Scientist: How does a nanobody grip a largely helical surface where greasy side chains lie among charged ones? Such a site offers hydrophobic burial, but any polar group covered in the process needs a partner.

The target is a bacterial PIN domain-containing protein: MRILLDTHIFLWFISGDTRLLSDLRDAIRDQENEVYLSSVSIWEAIVKYQLGKLPLPEHPESYLPKQRDLHQISSLALDESSVLQLAKLPLLHRDPFDRMLICQTLQNGLTIATVDVAIRAYSVSVI

The starting nanobody is: DVQLVESGGGLVQPGGSLRLSCAASESISPVFMMAWYRQGPGEQRELVAVIFLGGETMYADSVKGRFTISRDNAKNMVYLLMSNLRPEDTAVYYCNRNQGGPWGQGTQVTVSS

Co-folded model of the target and the binder:
Amino acid sequence: MRILLDTHIFLWFISGDTRLLSDLRDAIRDQENEVYLSSVSIWEAIVKYQLGKLPLPEHPESYLPKQRDLHQISSLALDESSVLQLAKLPLLHRDPFDRMLICQTLQNGLTIATVDVAIRAYSVSVI
Amino acid sequence: DVQLVESGGGLVQPGGSLRLSCAASESISPVFMMAWYRQGPGEQRELVAVIFLGGETMYADSVKGRFTISRDNAKNMVYLLMSNLRPEDTAVYYCNRNQGGPWGQGTQVTVSS
């Protein structure tokens, strides 16, 4: 399975947060799965940290790539074709970062890991 | 590269209002995020407000409820309406698409009685 983590799922995973369900944590650790973190999620975390809305133990620009690498999670760059999908994405979800993650999920044929029920309203594979 | 020119700063009394403007040399219609930053004397530049392509906004807690960011894609303008200004809002204000320059000269806002 090719899994794209939403931002909160990644943050819960690297911190050992119990809000992350054991089945999803096991899927992220499974060597048979390709697990990705988008550069969009790093961008989201930086913006929210700088606005004072996301507490992190270190500055996100060094902390998040380090944690991604330590957990053997691959980086997913944001390409132009994914951005262009945003113009066609129905306005079912207002969070601009989540909307971009949905575009990447669709463009790359991925499965998004999330607890956000609003994302299920799109024609995307969710776990 | 897009050039961004900030204007509209000045000296105001506490409780006053100002509207800052940011003129872009190229279309901002496809730009995912536009932002206002500020830098007080001897301080690091801090993010105060963002506006996304779809119109959603986010604010630092220190300015939430007092500042309003907006964008006019047709005019290639970004605005920051500042109301109920306080002495701690004194700073040079900068507009940018991203944290990584180039930065404009900014516009000075001074709140003093």

Colleague: Every judgement of binding here comes from predicted structures, and nothing is measured. Numbering runs sequentially along each chain, without an antibody scheme. Initially, binder Phe32, Met33 and Phe52 cover target Trp43, Val47, Pro96, Phe97 and Met100, while binder Glu56 and Asp61 form salt bridges with target Arg94 and Lys53 respectively.

Scientist: Does P30F make this a better binder?

Colleague: No, it is predicted to be about the same. Pro30 in CDR1 has no steady contact, and phenylalanine reaches target Leu84, but that apparently adds little. The starting design remains the running best.

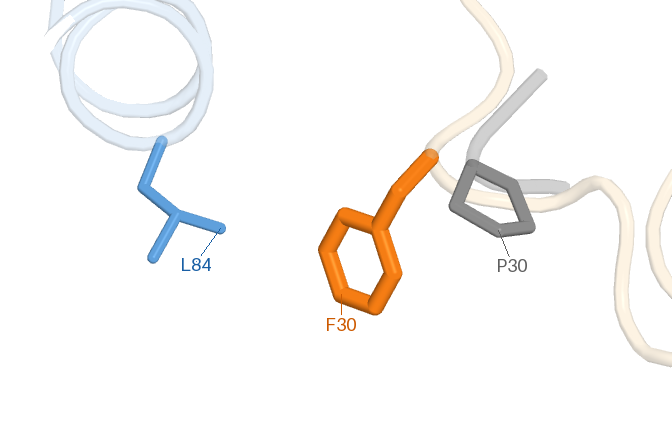
P30F beside target Leu84, with the old side chain gray, the new one orange and target residues blue. Each close-up shows one of several predicted models, with close polar atoms joined by dashes; some don't hold up in repeat predictions, and the text doesn't count them.

Scientist: What happens to affinity with F52Y+Y59L?

Colleague: Predicted affinity falls. In CDR2, Phe52 rests against target Pro96 and Phe97, and Tyr59 makes a backbone hydrogen bond to target Lys53. The variant cannot be placed reliably, so its contacts are unknown. A hydroxyl may be unwelcome on that nonpolar patch.

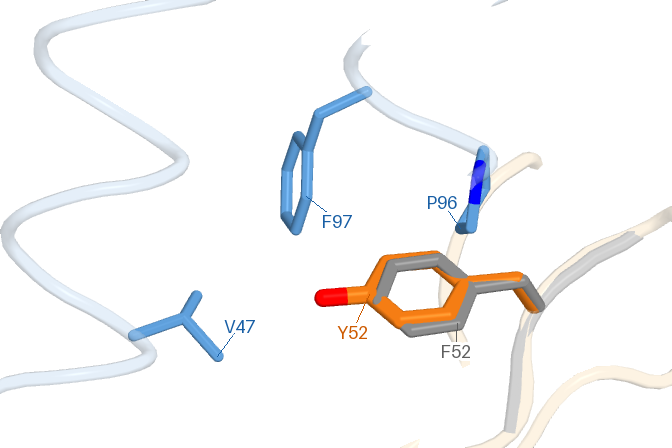
F52Y laid onto the earlier design's pose, near target Val47, Pro96 and Phe97.

Scientist: What do you predict for complex formation with F52I+Y59W?

Colleague: It is predicted to be strongly disfavoured, with no dependable binding geometry. Isoleucine keeps position 52 greasy but gives up the flat ring facing target Pro96 and Phe97, while tryptophan enlarges position 59. Either could be responsible.

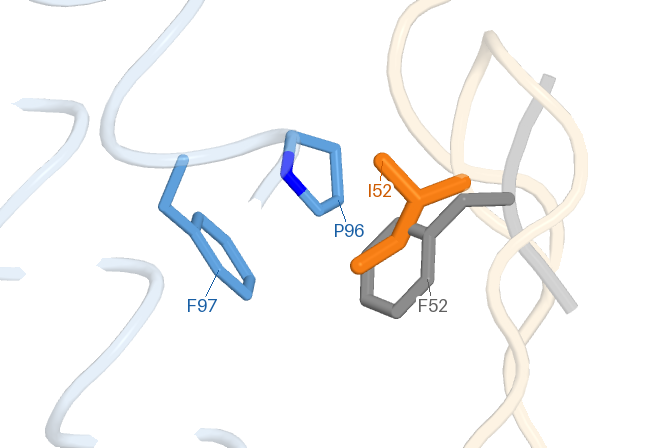
F52I with target Pro96 and Phe97.

Scientist: Is the binder better with F52Y+Y59F?

Colleague: No, it is predicted to be worse, and its placement is uncertain. Phe59 merely drops a hydroxyl and could still make the backbone bond, so suspicion leans toward Tyr52, though neither replacement appears alone.

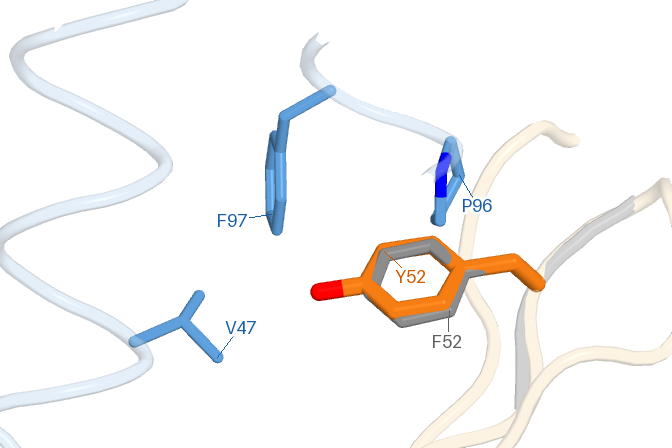
F52Y overlaid on the earlier design's pose, with target Val47, Pro96 and Phe97.

Scientist: How does affinity respond to L53R+Q99K?

Colleague: Predicted affinity falls sharply. Binder Leu53 in CDR2 has no steady partner, while Gln99 in CDR3 touches and hydrogen bonds to target Gln50. No convincing complex emerges. Two new positive charges near a greasy surface may be costly to strip of water.

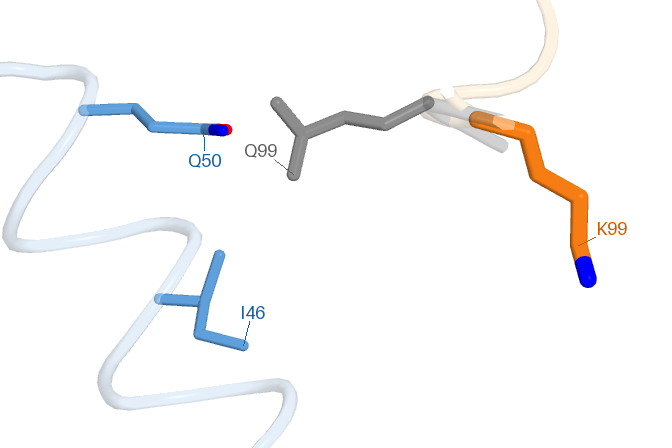
Q99K near target Ile46 and Gln50.

Scientist: And complex formation with L53V?

Colleague: It is predicted to be disfavoured. Valine shortens a CDR2 side chain that has no steady contact to lose, yet the binder no longer settles into a trustworthy position. The contacts do not explain this.

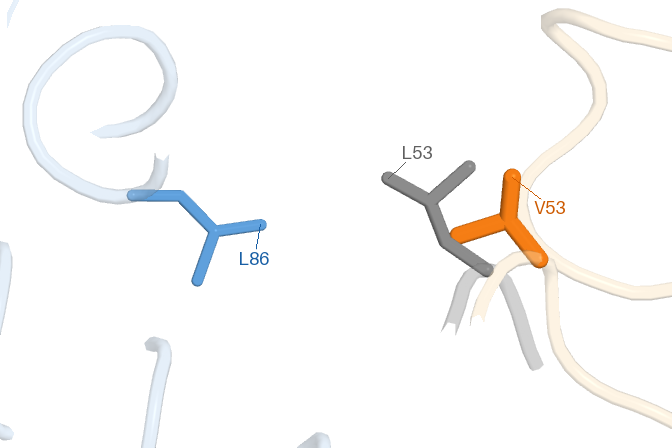
L53V near target Leu86.

Scientist: Does M33L+E56D improve the binder?

Colleague: No, it is predicted to be far worse, with no reliable placement. Met33 in CDR1 lies against target Trp43 and Val47, and Glu56 in CDR2 pairs with target Arg94 and touches Pro96. Branched leucine may fit less easily than flexible methionine, and aspartate has less reach, but their effects cannot be separated.

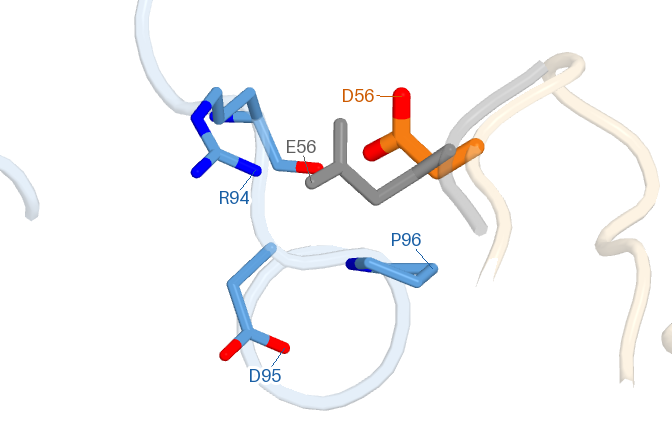
E56D with target Arg94, Asp95 and Pro96.

Scientist: Where does affinity go with F52I+Q99E?

Colleague: Steeply down, in the prediction. The ring against target Pro96 and Phe97 goes, and the amide bonded to target Gln50 becomes a charged carboxylate. Both could hurt, but the modelled complex is too uncertain to show how. The starting design is still the running best.

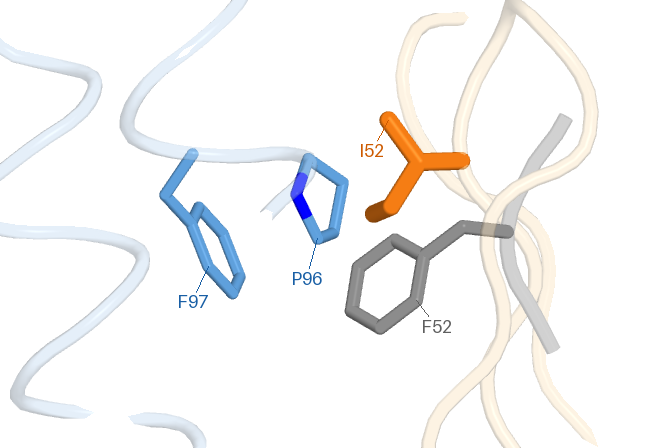
F52I beside target Pro96 and Phe97.

Scientist: What is the outlook for complex formation with P30F+N98I?

Colleague: It is predicted to be favoured, and this becomes the running best. Phe30 again reaches target Leu84, and Ile98 in CDR3 meets target Val47, where asparagine had no steady contact. Since P30F alone changes little, the nonpolar Ile98 probably matters, by itself or together with Phe30.

The interface also shifts. Binder Met33 trades target Val47 for Phe97, binder Met58 gains Val47, and binder Gln99 gains Trp43. The Glu56 salt bridge and Tyr59 backbone bond disappear, so neither seems essential.

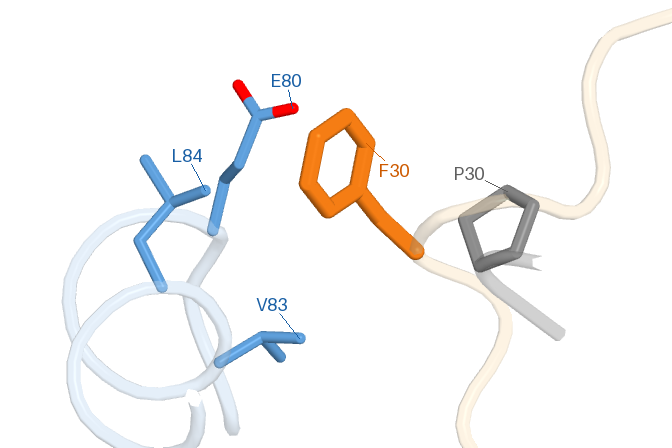
P30F with target Glu80, Val83 and Leu84.

Scientist: Does adding E56Y give a better binder?

Colleague: No, a far worse one is predicted, without a credible docked position. Glu56 now only leans on target Pro96, so a lost salt bridge cannot be the reason. A bulky ring may not suit this spot in CDR2.

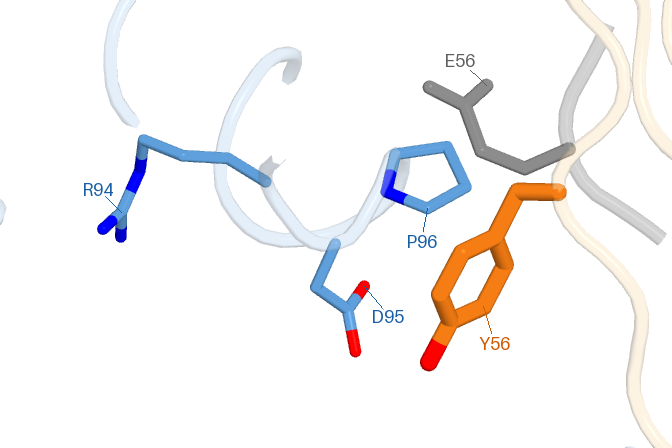
E56Y near target Arg94, Asp95 and Pro96.

Scientist: What happens to affinity when Q99M is introduced?

Colleague: Predicted affinity rises greatly, making this the running best. Gln99 in CDR3 sits against target Trp43, whereas methionine reaches target Ile46 and Glu61. It is similarly long and flexible but has no amide to satisfy, which plausibly suits these largely nonpolar surroundings. Here a single replacement earns the credit.

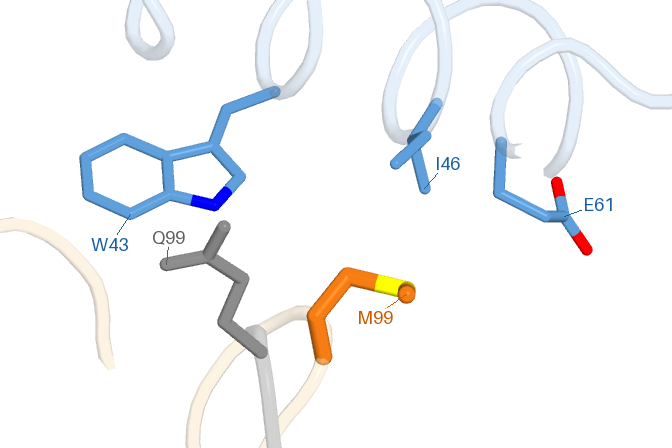
Q99M with target Trp43, Ile46 and Glu61.

Scientist: How should E56R+Y59D affect complex formation?

Colleague: It is predicted to be strongly disfavoured, and no placement is reliable. In CDR2, Glu56 touches target Pro96, while Tyr59 only grazes target Leu51 and Lys53. Arg56 would bring positive charge near target Arg94 and Arg99, so repulsion is plausible, though Asp59 may contribute.

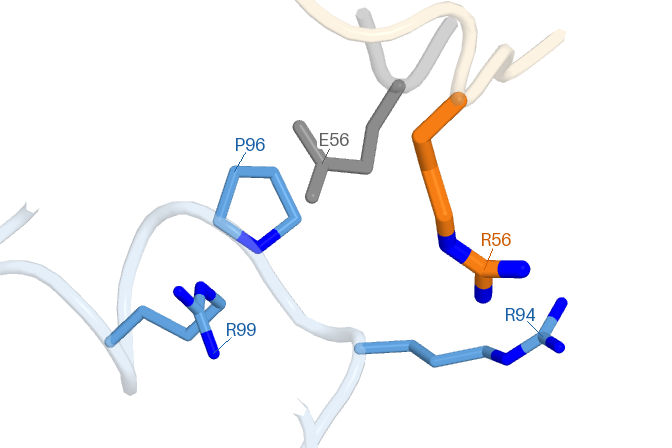
E56R near target Arg94, Pro96 and Arg99.

Scientist: Is M58L+M99F an improvement?

Colleague: No, it is predicted to bind far worse. Met58 in CDR2 spans target Val47 and Leu51, but leucine keeps only Leu51. Phe99 retains target Ile46 and exchanges Glu61 for Ile42 and Trp43. Binder framework Tyr37 also loses a hydrogen bond to target Gln50. Both replacements stay hydrophobic, so shape or flexibility may be the problem.

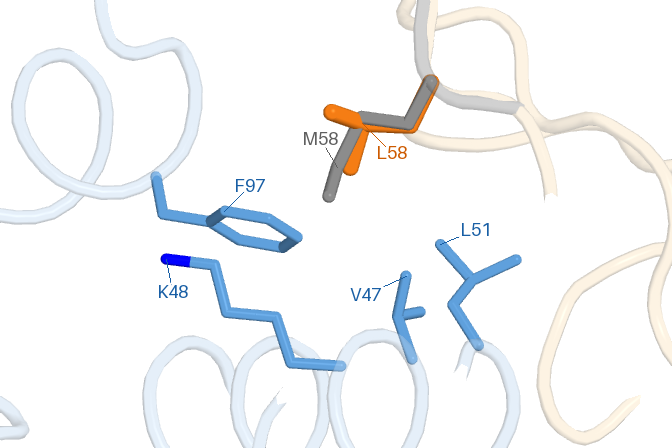
M58L with target Val47, Lys48, Leu51 and Phe97.

Scientist: What does F52I+I98M do to affinity?

Colleague: Predicted affinity drops sharply. Ile52 still touches target Pro96 and Phe97, Met98 still touches target Val47, and binder Phe32 even gains target Val40. The contacts leave the drop unexplained. Every variant containing F52I fares badly, although always with another replacement alongside.

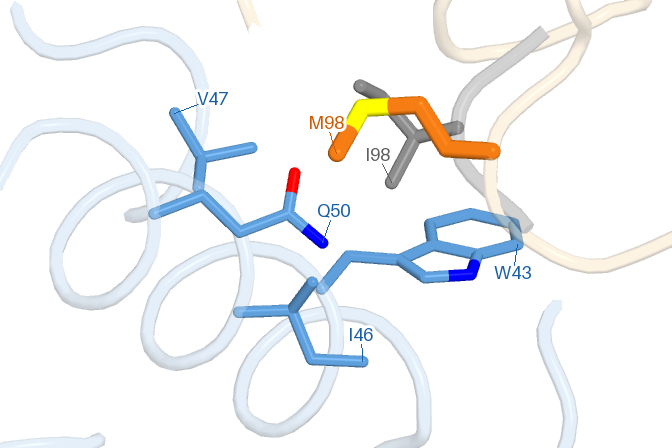
I98M with target Trp43, Ile46, Val47 and Gln50.

Scientist: Your prediction for complex formation with F30V+L53M?

Colleague: It is predicted to be strongly disfavoured. Val30 gives up phenylalanine's contact with target Leu84 and only brushes Val83. Met53 rests on target Leu86, whereas leucine skims Val83 and Leu86. The Tyr59 backbone bond returns, but the Tyr37 bond to target Gln50 goes. Valine may be too small to reach this helix well from CDR1.

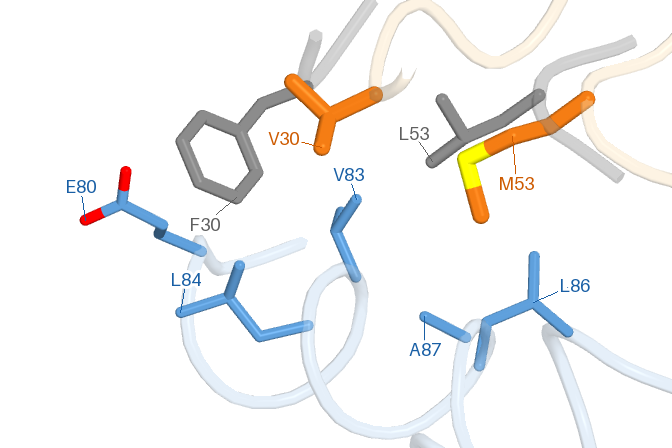
F30V+L53M with target Glu80, Val83, Leu84 and Leu86.

Scientist: Does F30W+L53V make a better binder?

Colleague: Yes, it is predicted to, and it becomes the running best. Trp30 lies against target Glu80 and Val83 instead of Leu84, and Val53 makes firmer contact with Val83 than leucine does. Binder Phe32 gains target Val40, and binder Ile98 gains Trp43. L53V alone is unfavourable in the starting design, so its effect may depend on its neighbours, or tryptophan may outweigh its cost.

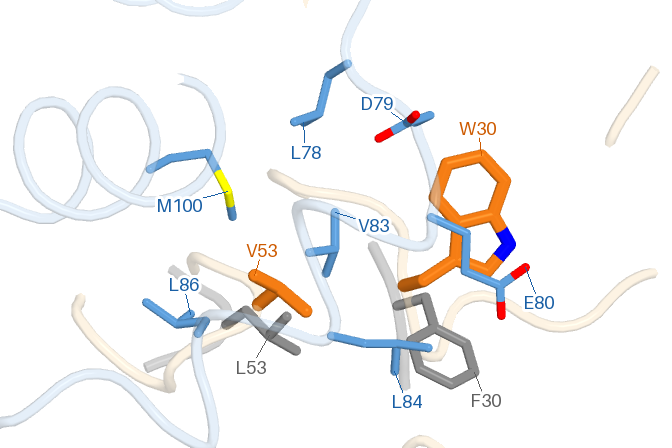
F30W+L53V with target Glu80, Val83, Leu84 and Leu86.

Scientist: Which design comes out best overall?

Colleague: That one, carrying P30W+L53V+N98I+Q99M relative to the start. It is predicted to bind far better, with a confidently modelled interface.

Its sequence is: DVQLVESGGGLVQPGGSLRLSCAASESISWVFMMAWYRQGPGEQRELVAVIFVGGETMYADSVKGRFTISRDNAKNMVYLLMSNLRPEDTAVYYCNRIMGGPWGQGTQVTVSS

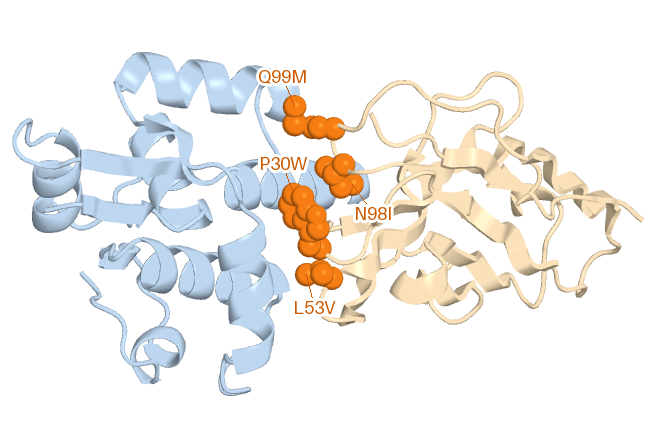
The whole final complex, with the target pale blue, the binder pale orange and side chains that differ from the start as orange spheres.

Scientist: So what does this target want from a binder?

Colleague: The predictions favour well-fitted hydrophobic cover. Target Trp43, Ile46 and Val47 suit nonpolar CDR3 residues, namely isoleucine at 98 and flexible methionine at 99, which has the clearest individual support. Binder Phe32, Met33, Phe52 and Met58 surround target Phe97, with Phe52 and Glu56 against Pro96. Near target Val83, the favoured pairing is a large aromatic at binder position 30 with compact valine at 53.

In the framework, binder Leu47 covers target Val47 and Leu51, Tyr37 hydrogen bonds to target Gln50, and Asp61 pairs with target Lys53, although binder Lys64 leaves a like charge nearby.

The predictions disfavour tyrosine at binder position 56. With less certainty, because these replacements come in pairs, they also argue against charge at 99, arginine at 53 or 56, aspartate at 56, replacing Phe52, and swapping the interface methionines for leucine or phenylalanine. Being greasy appears insufficient here unless the shape also fits.